The nanobody in this study covered a helical surface on a bacterial tetratricopeptide repeat-containing protein. Leucine, methionine and alanine side chains formed a nonpolar stretch there, bordered by polar and charged groups. Nothing was tested in an assay: all structures and effects on binding were predictions from a model.

Target sequence: MLSTEHRQRLLDIANAGCSKGLVVEARAIYEGLLTLDPDMAPANIGLALSHIVLNEFAEGEELLREKVLAADPADQEARAMLGLCLTLAGRCNDAEDILEPLSREGGPRAELATTLLERARQ

Starting nanobody, numbered sequentially along its chain: QVQLVESGGGLVQAGGSLRLSCAASGSTILLETMGWYRQAPGKERELVAAIRRVSGSTYYADSVKGRFTISRDNAKNTVYLQMNSLKPEDTAVYYCAAKLAFYNELYWGQGTQVTVSS

Predicted structure:
Amino acid sequence: MLSTEHRQRLLDIANAGCSKGLVVEARAIYEGLLTLDPDMAPANIGLALSHIVLNEFAEGEELLREKVLAADPADQEARAMLGLCLTLAGRCNDAEDILEPLSREGGPRAELATTLLERARQ
Amino acid sequence: QVQLVESGGGLVQAGGSLRLSCAASGSTILLETMGWYRQAPGKERELVAAIRRVSGSTYYADSVKGRFTISRDNAKNTVYLQMNSLKPEDTAVYYCAAKLAFYNELYWGQGTQVTVSS
Repeated sequence: MLSTEHRQRLLDIANAGCSKGLVVEARAIYEGLLTLDPDMAPANIGLALSHIVLNEFAEGEELLREKVLAADPADQEARAMLGLCLTLAGRCNDAEDILEPLSREGGPRAELATTLLERARQ
Repeated sequence: QVQLVESGGGLVQAGGSLRLSCAASGSTILLETMGWYRQAPGKERELVAAIRRVSGSTYYADSVKGRFTISRDNAKNTVYLQMNSLKPEDTAVYYCAAKLAFYNELYWGQGTQVTVSS
């Protein structure tokens, strides 16, 4: 079993891969982590991001709702990612429903929610 | 991909002032924090100042508090570092850095040299 520190390093590598467009490589890492722990929220959120960067919004939404938010409806990372997904998909009213409450909760994800709300309302 | 372009470095006498600028371009929707690091010869790169895009909250290293001011222009995705009362110890390459939401990697500019002569 991988240590918490080792899992975090693999997540960081995969997330960086997504930011550089290395989606196939990033997914291999996320899926490896999920083989070890299928309910690992950060890996499922990362896998959703890998879909969102390719405009695969339905796949991203399904992962976030079914694998993360079903178990923890309050998860701020997943709510922010879902808000991003919905905003980019042009589903502005649905995005606002997710982002409005998140924007009032404080912290970095509330700030991101504020930014995304501004875009969704345009 | 986010690109960062710094400007404003140069040579200045101790006690003088410089203003650095850093403009972010590209996919900036997730831009969360921008800031400045510096690296003096033989030393590790250190965080100097940072500012959050939305809240405007700032951080300053103890060595620069009261002398340096970070500010932002969100419409231009640009941050500025006003450096006053410069000391020879401030001599370094100054790097703009950006943190995007969800990514754990900082994006870096090319760096700009600041040299403070005594």

The nanobody used all three of its binding loops. CDR1 supplied Ile29, Leu30 and Glu32, CDR2 supplied Arg52 through Ser55, and CDR3 supplied Ala101 through Glu105. Each trial altered the working design, the best found up to that point, and was judged against it.

The first trial, S55N, was predicted to weaken binding greatly. Ser55 in CDR2 had donated a hydrogen bond to the target's Glu111, whereas the variant had no reliable bound position. Asparagine can also donate hydrogen bonds, but its larger amide may not have fitted where the small hydroxyl did.

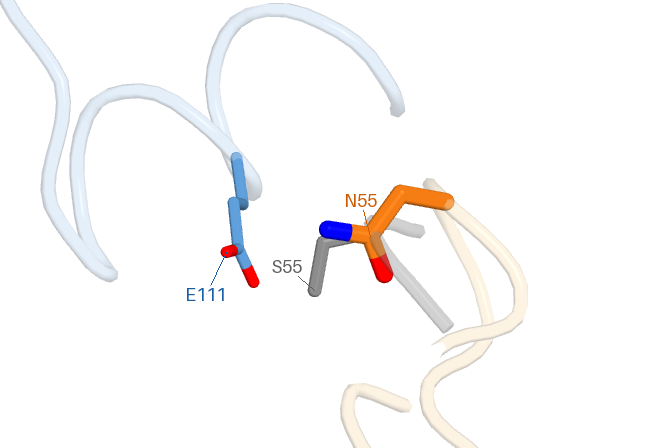
S55N beside the target's Glu111, with the old side chain in gray, the new one in orange and target residues in blue. Each close-up shows one of several predicted models, with close polar atoms joined by dashes; the text counts only contacts that most of the models share.

N104D and E105Y, both in CDR3, were together predicted to be severely damaging. Asn104 had hydrogen-bonded to the target's Asp12, while Glu105 had rested on Ala16 and formed a salt bridge with Lys20. No convincing complex remained. Placing one acid beside another and removing a charge pair were both plausible causes.

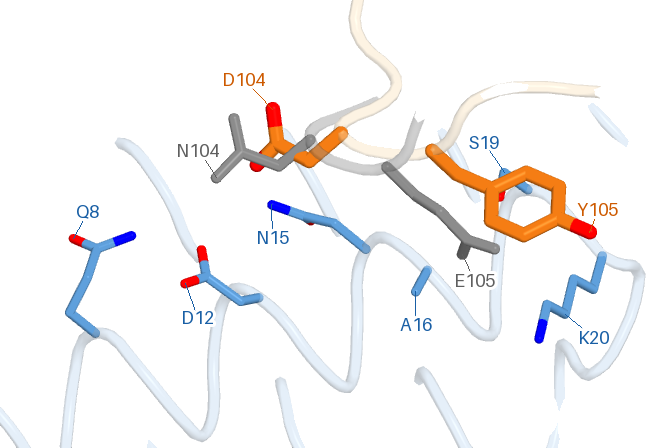
N104D and E105Y near the target's Asp12, Ala16 and Lys20.

With L30M and F102A, the nanobody was predicted to bind far more weakly. Leu30 had touched the target's Leu84, and Phe102 had lain against Ala80, Met81, Arg109 and Leu112. The variant could not be placed with confidence. Alanine probably left much of that nonpolar patch uncovered, although the methionine may have contributed too.

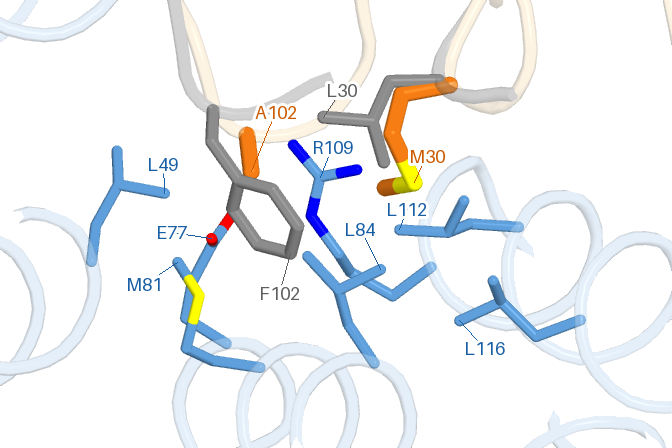
L30M and F102A overlaid on the earlier pose, near the target's Met81, Leu84, Arg109 and Leu112.

Pairing F102A with Y103M was predicted to be very damaging as well. Besides losing the phenyl ring, this variant gave up the tyrosine that had contacted the target's Cys18, Ser19 and Leu49. Its position on the target was uncertain. The shared F102A change cast suspicion on the missing phenylalanine without isolating it.

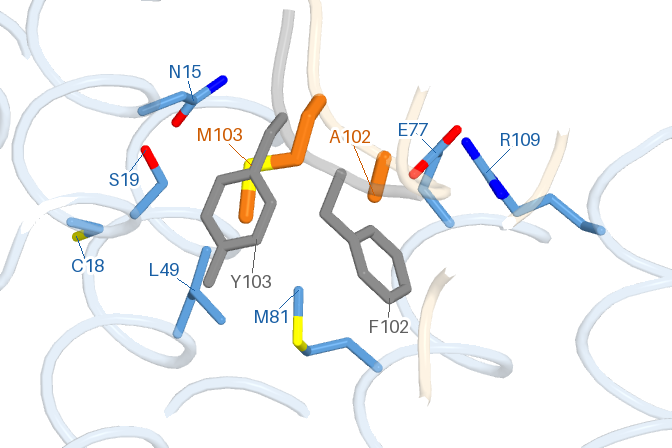
F102A and Y103M overlaid on the earlier pose, near the target's Cys18, Ser19, Leu49 and Met81.

The next trial combined R52A with Y103M and was predicted to weaken binding sharply. Arg52 in CDR2 had lain along the target's Glu111 and formed a salt bridge with it, which alanine cannot do. No dependable arrangement emerged, and the lost charge could not be separated from the replacement of Tyr103.

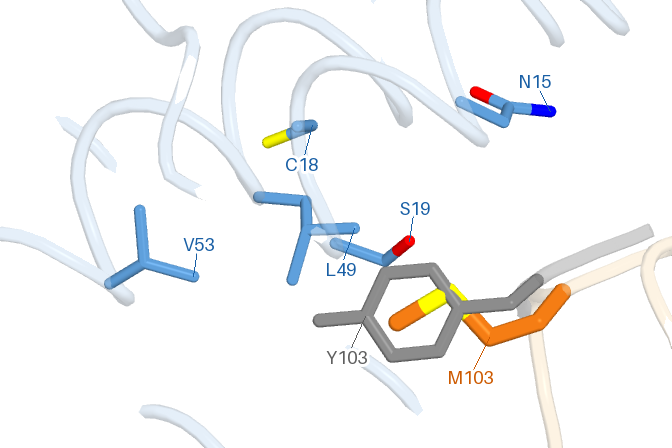
Y103M near the target's Cys18, Ser19 and Leu49.

E32F alone was predicted to make the nanobody bind much more weakly. Glu32 in CDR1 had formed a salt bridge with the target's Arg109, and with phenylalanine the model no longer settled on a complex. An aromatic ring can stack against arginine, but here it apparently could not stand in for the opposite charge.

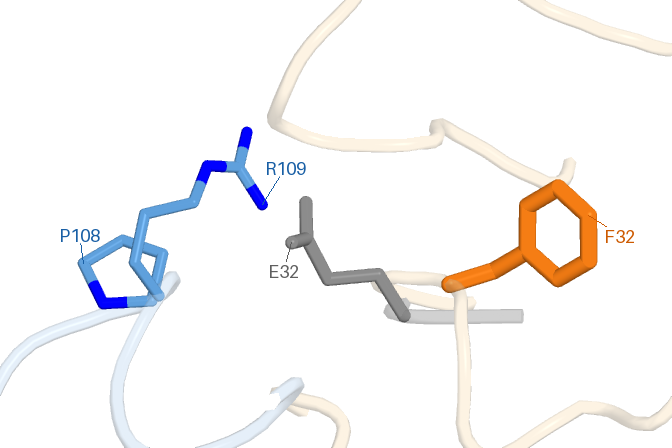
E32F overlaid on the earlier pose, beside the target's Pro108 and Arg109.

R53S with Y103F was predicted to be highly damaging. The binder's Arg53 had hydrogen-bonded to the target's Thr115, and serine was much shorter. Phenylalanine kept the ring of Tyr103 but lacked its hydroxyl, which may have mattered near Ser19. With the variant's placement in doubt, neither change could be singled out.

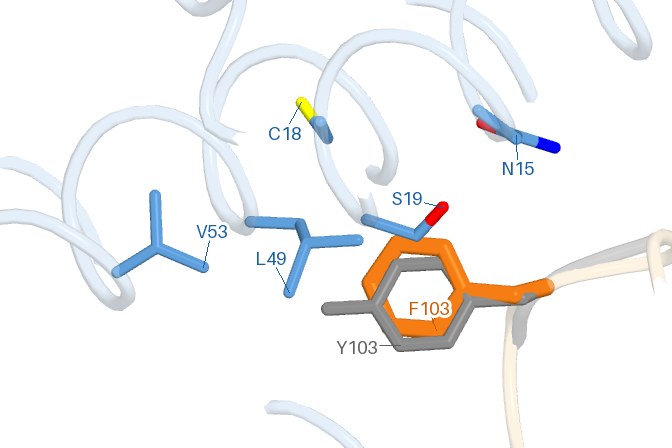
Y103F near the target's Cys18, Ser19 and Leu49.

T33A was predicted to be tolerated, with little effect either way. Neither threonine nor alanine at this CDR1 position made a lasting contact with the target, which probably explained the indifference. The change was not kept.

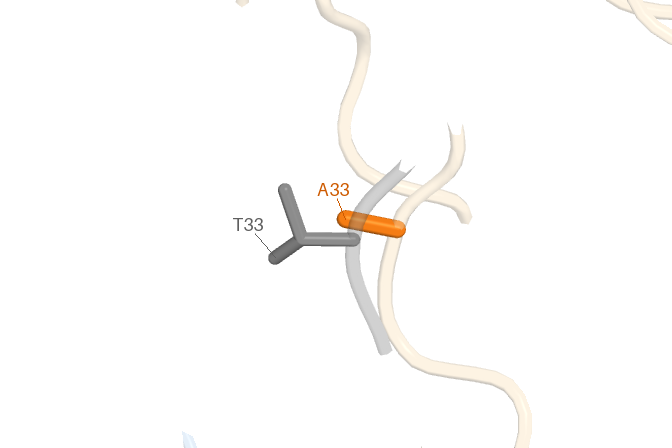
T33A, with no target residue close enough to be drawn.

E32D and A101S together were predicted to weaken binding drastically. The original residues had paired with the target's Arg109 and touched its Leu112, respectively, while the variant had no credible bound position. Aspartate preserved the charge but may have fallen short of the arginine, and serine brought a hydroxyl to a nonpolar contact.

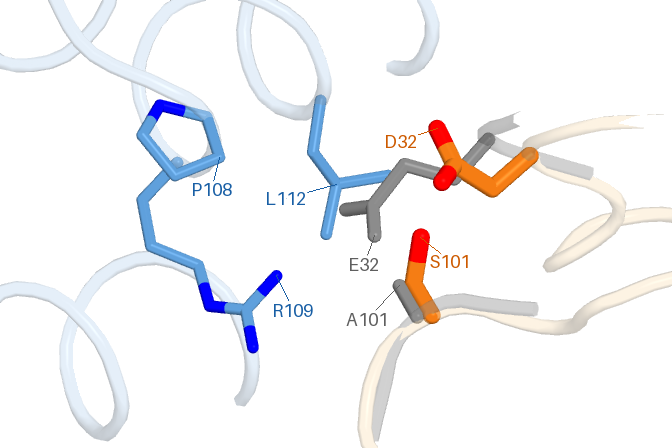
E32D and A101S near the target's Pro108, Arg109 and Leu112.

A variant carrying L30V and F102L was predicted to bind far more weakly, and its placement was unresolved. Both new side chains were nonpolar but smaller than those that had met the target's Leu84 and the patch around Met81. This suggested that size or shape mattered at one or both positions.

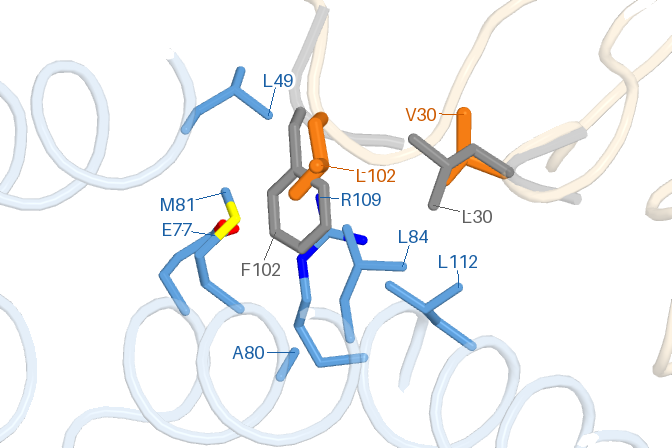
L30V and F102L overlaid on the earlier pose, near the target's Ala80, Met81, Leu84 and Leu112.

R53K was predicted to be tolerated, leaving binding about the same. Lysine only grazed the target's Thr115, where arginine had made a hydrogen bond, so that bond appeared dispensable, at least with another long, basic side chain in place. The working design retained arginine.

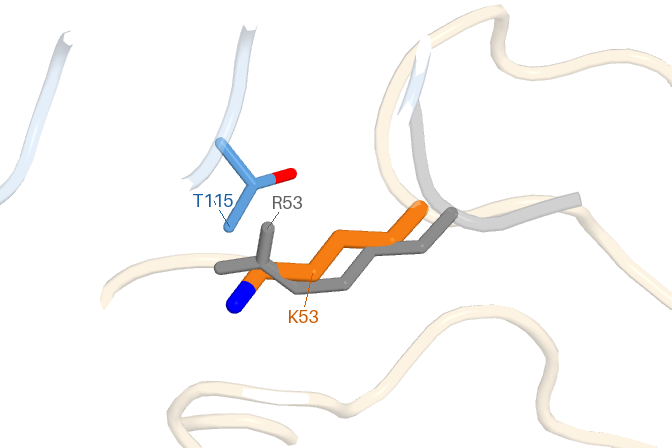
R53K beside the target's Thr115.

For I29Q, the prediction was a much weaker binder. Ile29 in CDR1 had nestled against the target's Leu116 and Arg119, and the glutamine variant yielded no trustworthy complex. A polar amide probably suited the leucine and the hydrocarbon stem of the arginine poorly.

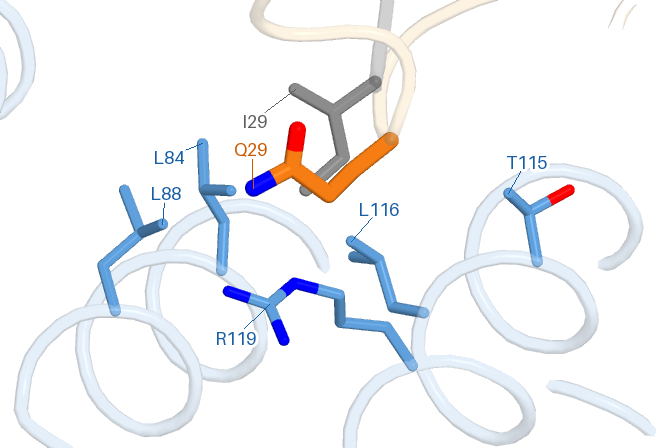
I29Q near the target's Leu84, Leu116 and Arg119.

L30K with S55G was predicted to be badly damaging, leaving the mode of binding unclear. Lysine put a charge where leucine had met the target's Leu84, and glycine removed the hydroxyl that had bonded to Glu111. Either could have been responsible. The starting sequence was still the working design.

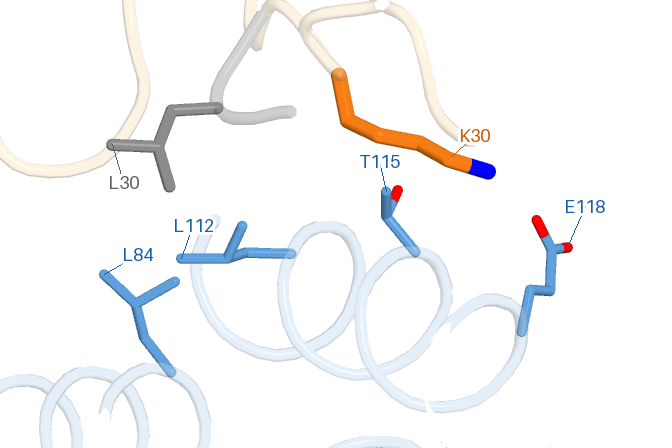
L30K overlaid on the earlier pose, near the target's Leu84, Leu112, Thr115 and Glu118.

Y103N and N104P together were predicted to strengthen binding. Asn103 kept the tyrosine's contact with the target's Ser19 but gave up Cys18 and Leu49. Pro104 lost the hydrogen bond to Asp12, yet still lay against that residue and also reached Asn15 and Ala16. Proline may have stiffened CDR3 and fitted it more closely to the helix, although neither change was tried alone. The result showed that an aromatic ring at 103 was not obligatory in the model, and both changes entered the working design.

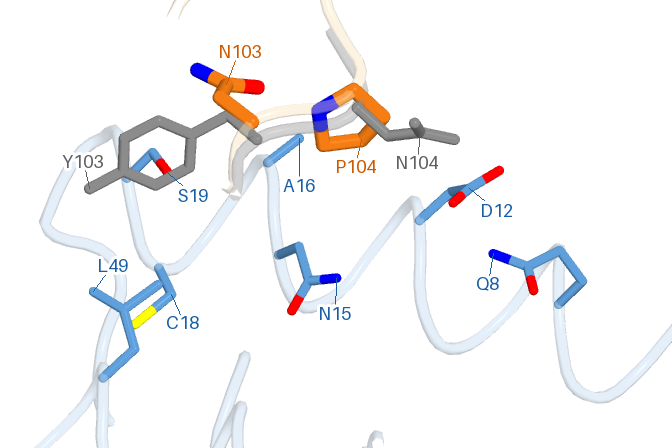
Y103N and N104P near the target's Asp12, Asn15, Ala16, Ser19 and Leu49.

On that background, R53N was predicted to weaken binding. The binder's Arg53 now lay close to the like charge of the target's Arg119, while asparagine was uncharged and merely brushed Thr115. Removing a possible repulsion might have been expected to help, so the contacts did not explain the loss. Given the earlier tolerance of lysine, length or positive charge may have mattered, and arginine stayed.

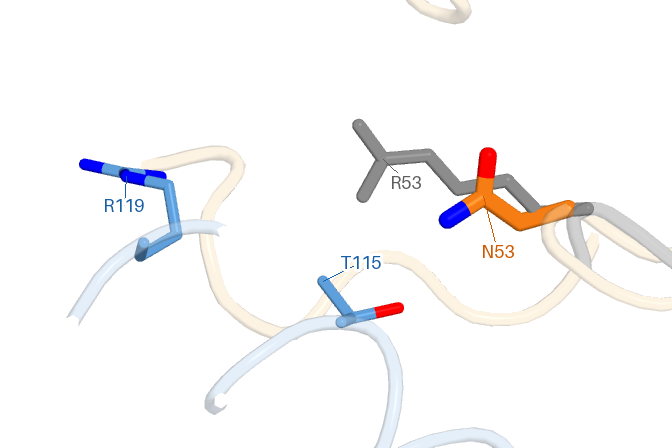
R53N near the target's Thr115 and Arg119.

With I29L, the nanobody was predicted to bind more tightly. In the working design, Ile29 had touched the target's Leu84 as well as Leu116 and Arg119, whereas leucine kept only Leu116 and Arg119. The gain therefore did not come from reaching new partners. Unlike glutamine, leucine kept the position nonpolar, and its different branching may have fitted more comfortably. The change was adopted.

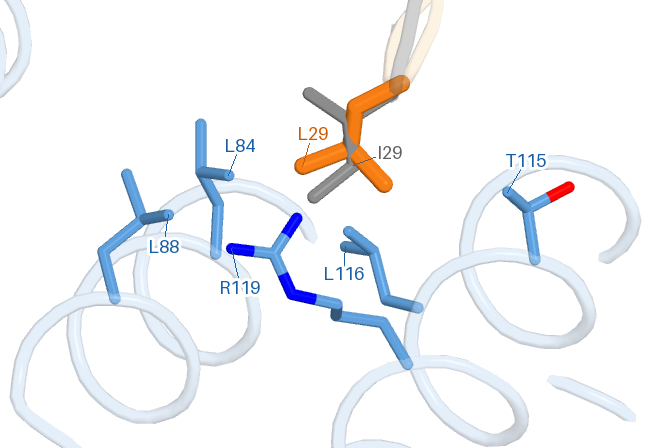
I29L near the target's Leu84, Leu116 and Arg119.

The best design overall carried I29L, Y103N and N104P. It was predicted to bind far more tightly than the starting nanobody, although its modelled interface was only moderately certain.

Final sequence: QVQLVESGGGLVQAGGSLRLSCAASGSTLLLETMGWYRQAPGKERELVAAIRRVSGSTYYADSVKGRFTISRDNAKNTVYLQMNSLKPEDTAVYYCAAKLAFNPELYWGQGTQVTVSS

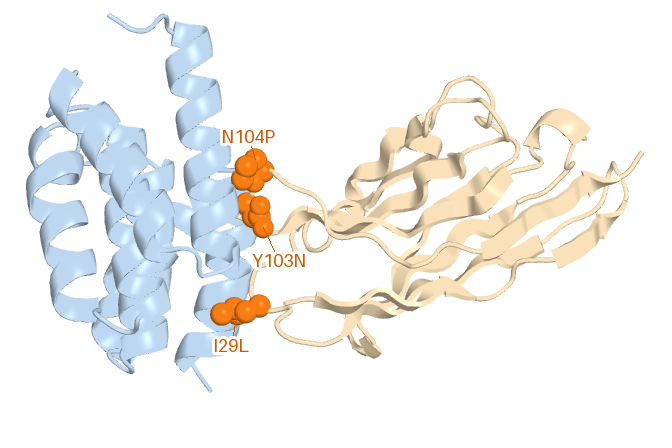
The whole final complex, with the target in pale blue, the binder in pale orange and the side chains that differ from the start as orange spheres.

Against this target, the predictions favored a nonpolar core framed by matched charges and small polar groups. The binder's Phe102 covered the target's Glu77, Ala80, Met81, Leu84 and Leu112, supported by Leu30 on Leu84 and Ala101 on Leu112. Position 29, against Leu116 and Arg119, did best with leucine. Around this core, the binder's Glu32, Arg52 and Glu105 paired with the target's Arg109, Glu111 and Lys20, respectively. Ser55 hydrogen-bonded to Glu111, and Val54 rested on Glu111 and Thr114. Along the target's helix from Asp12 to Ser19, the favored pair was Asn103 with Pro104, while position 53 did better with a long, basic side chain than with asparagine.

The clearest things to avoid, each predicted to be very damaging alone, were glutamine at 29, phenylalanine at 32 and asparagine at 55. The predictions also argued against shrinking Phe102, replacing Leu30, removing the charge of Arg52 or Glu105, and placing an acid at 104, though those warnings rested on paired changes.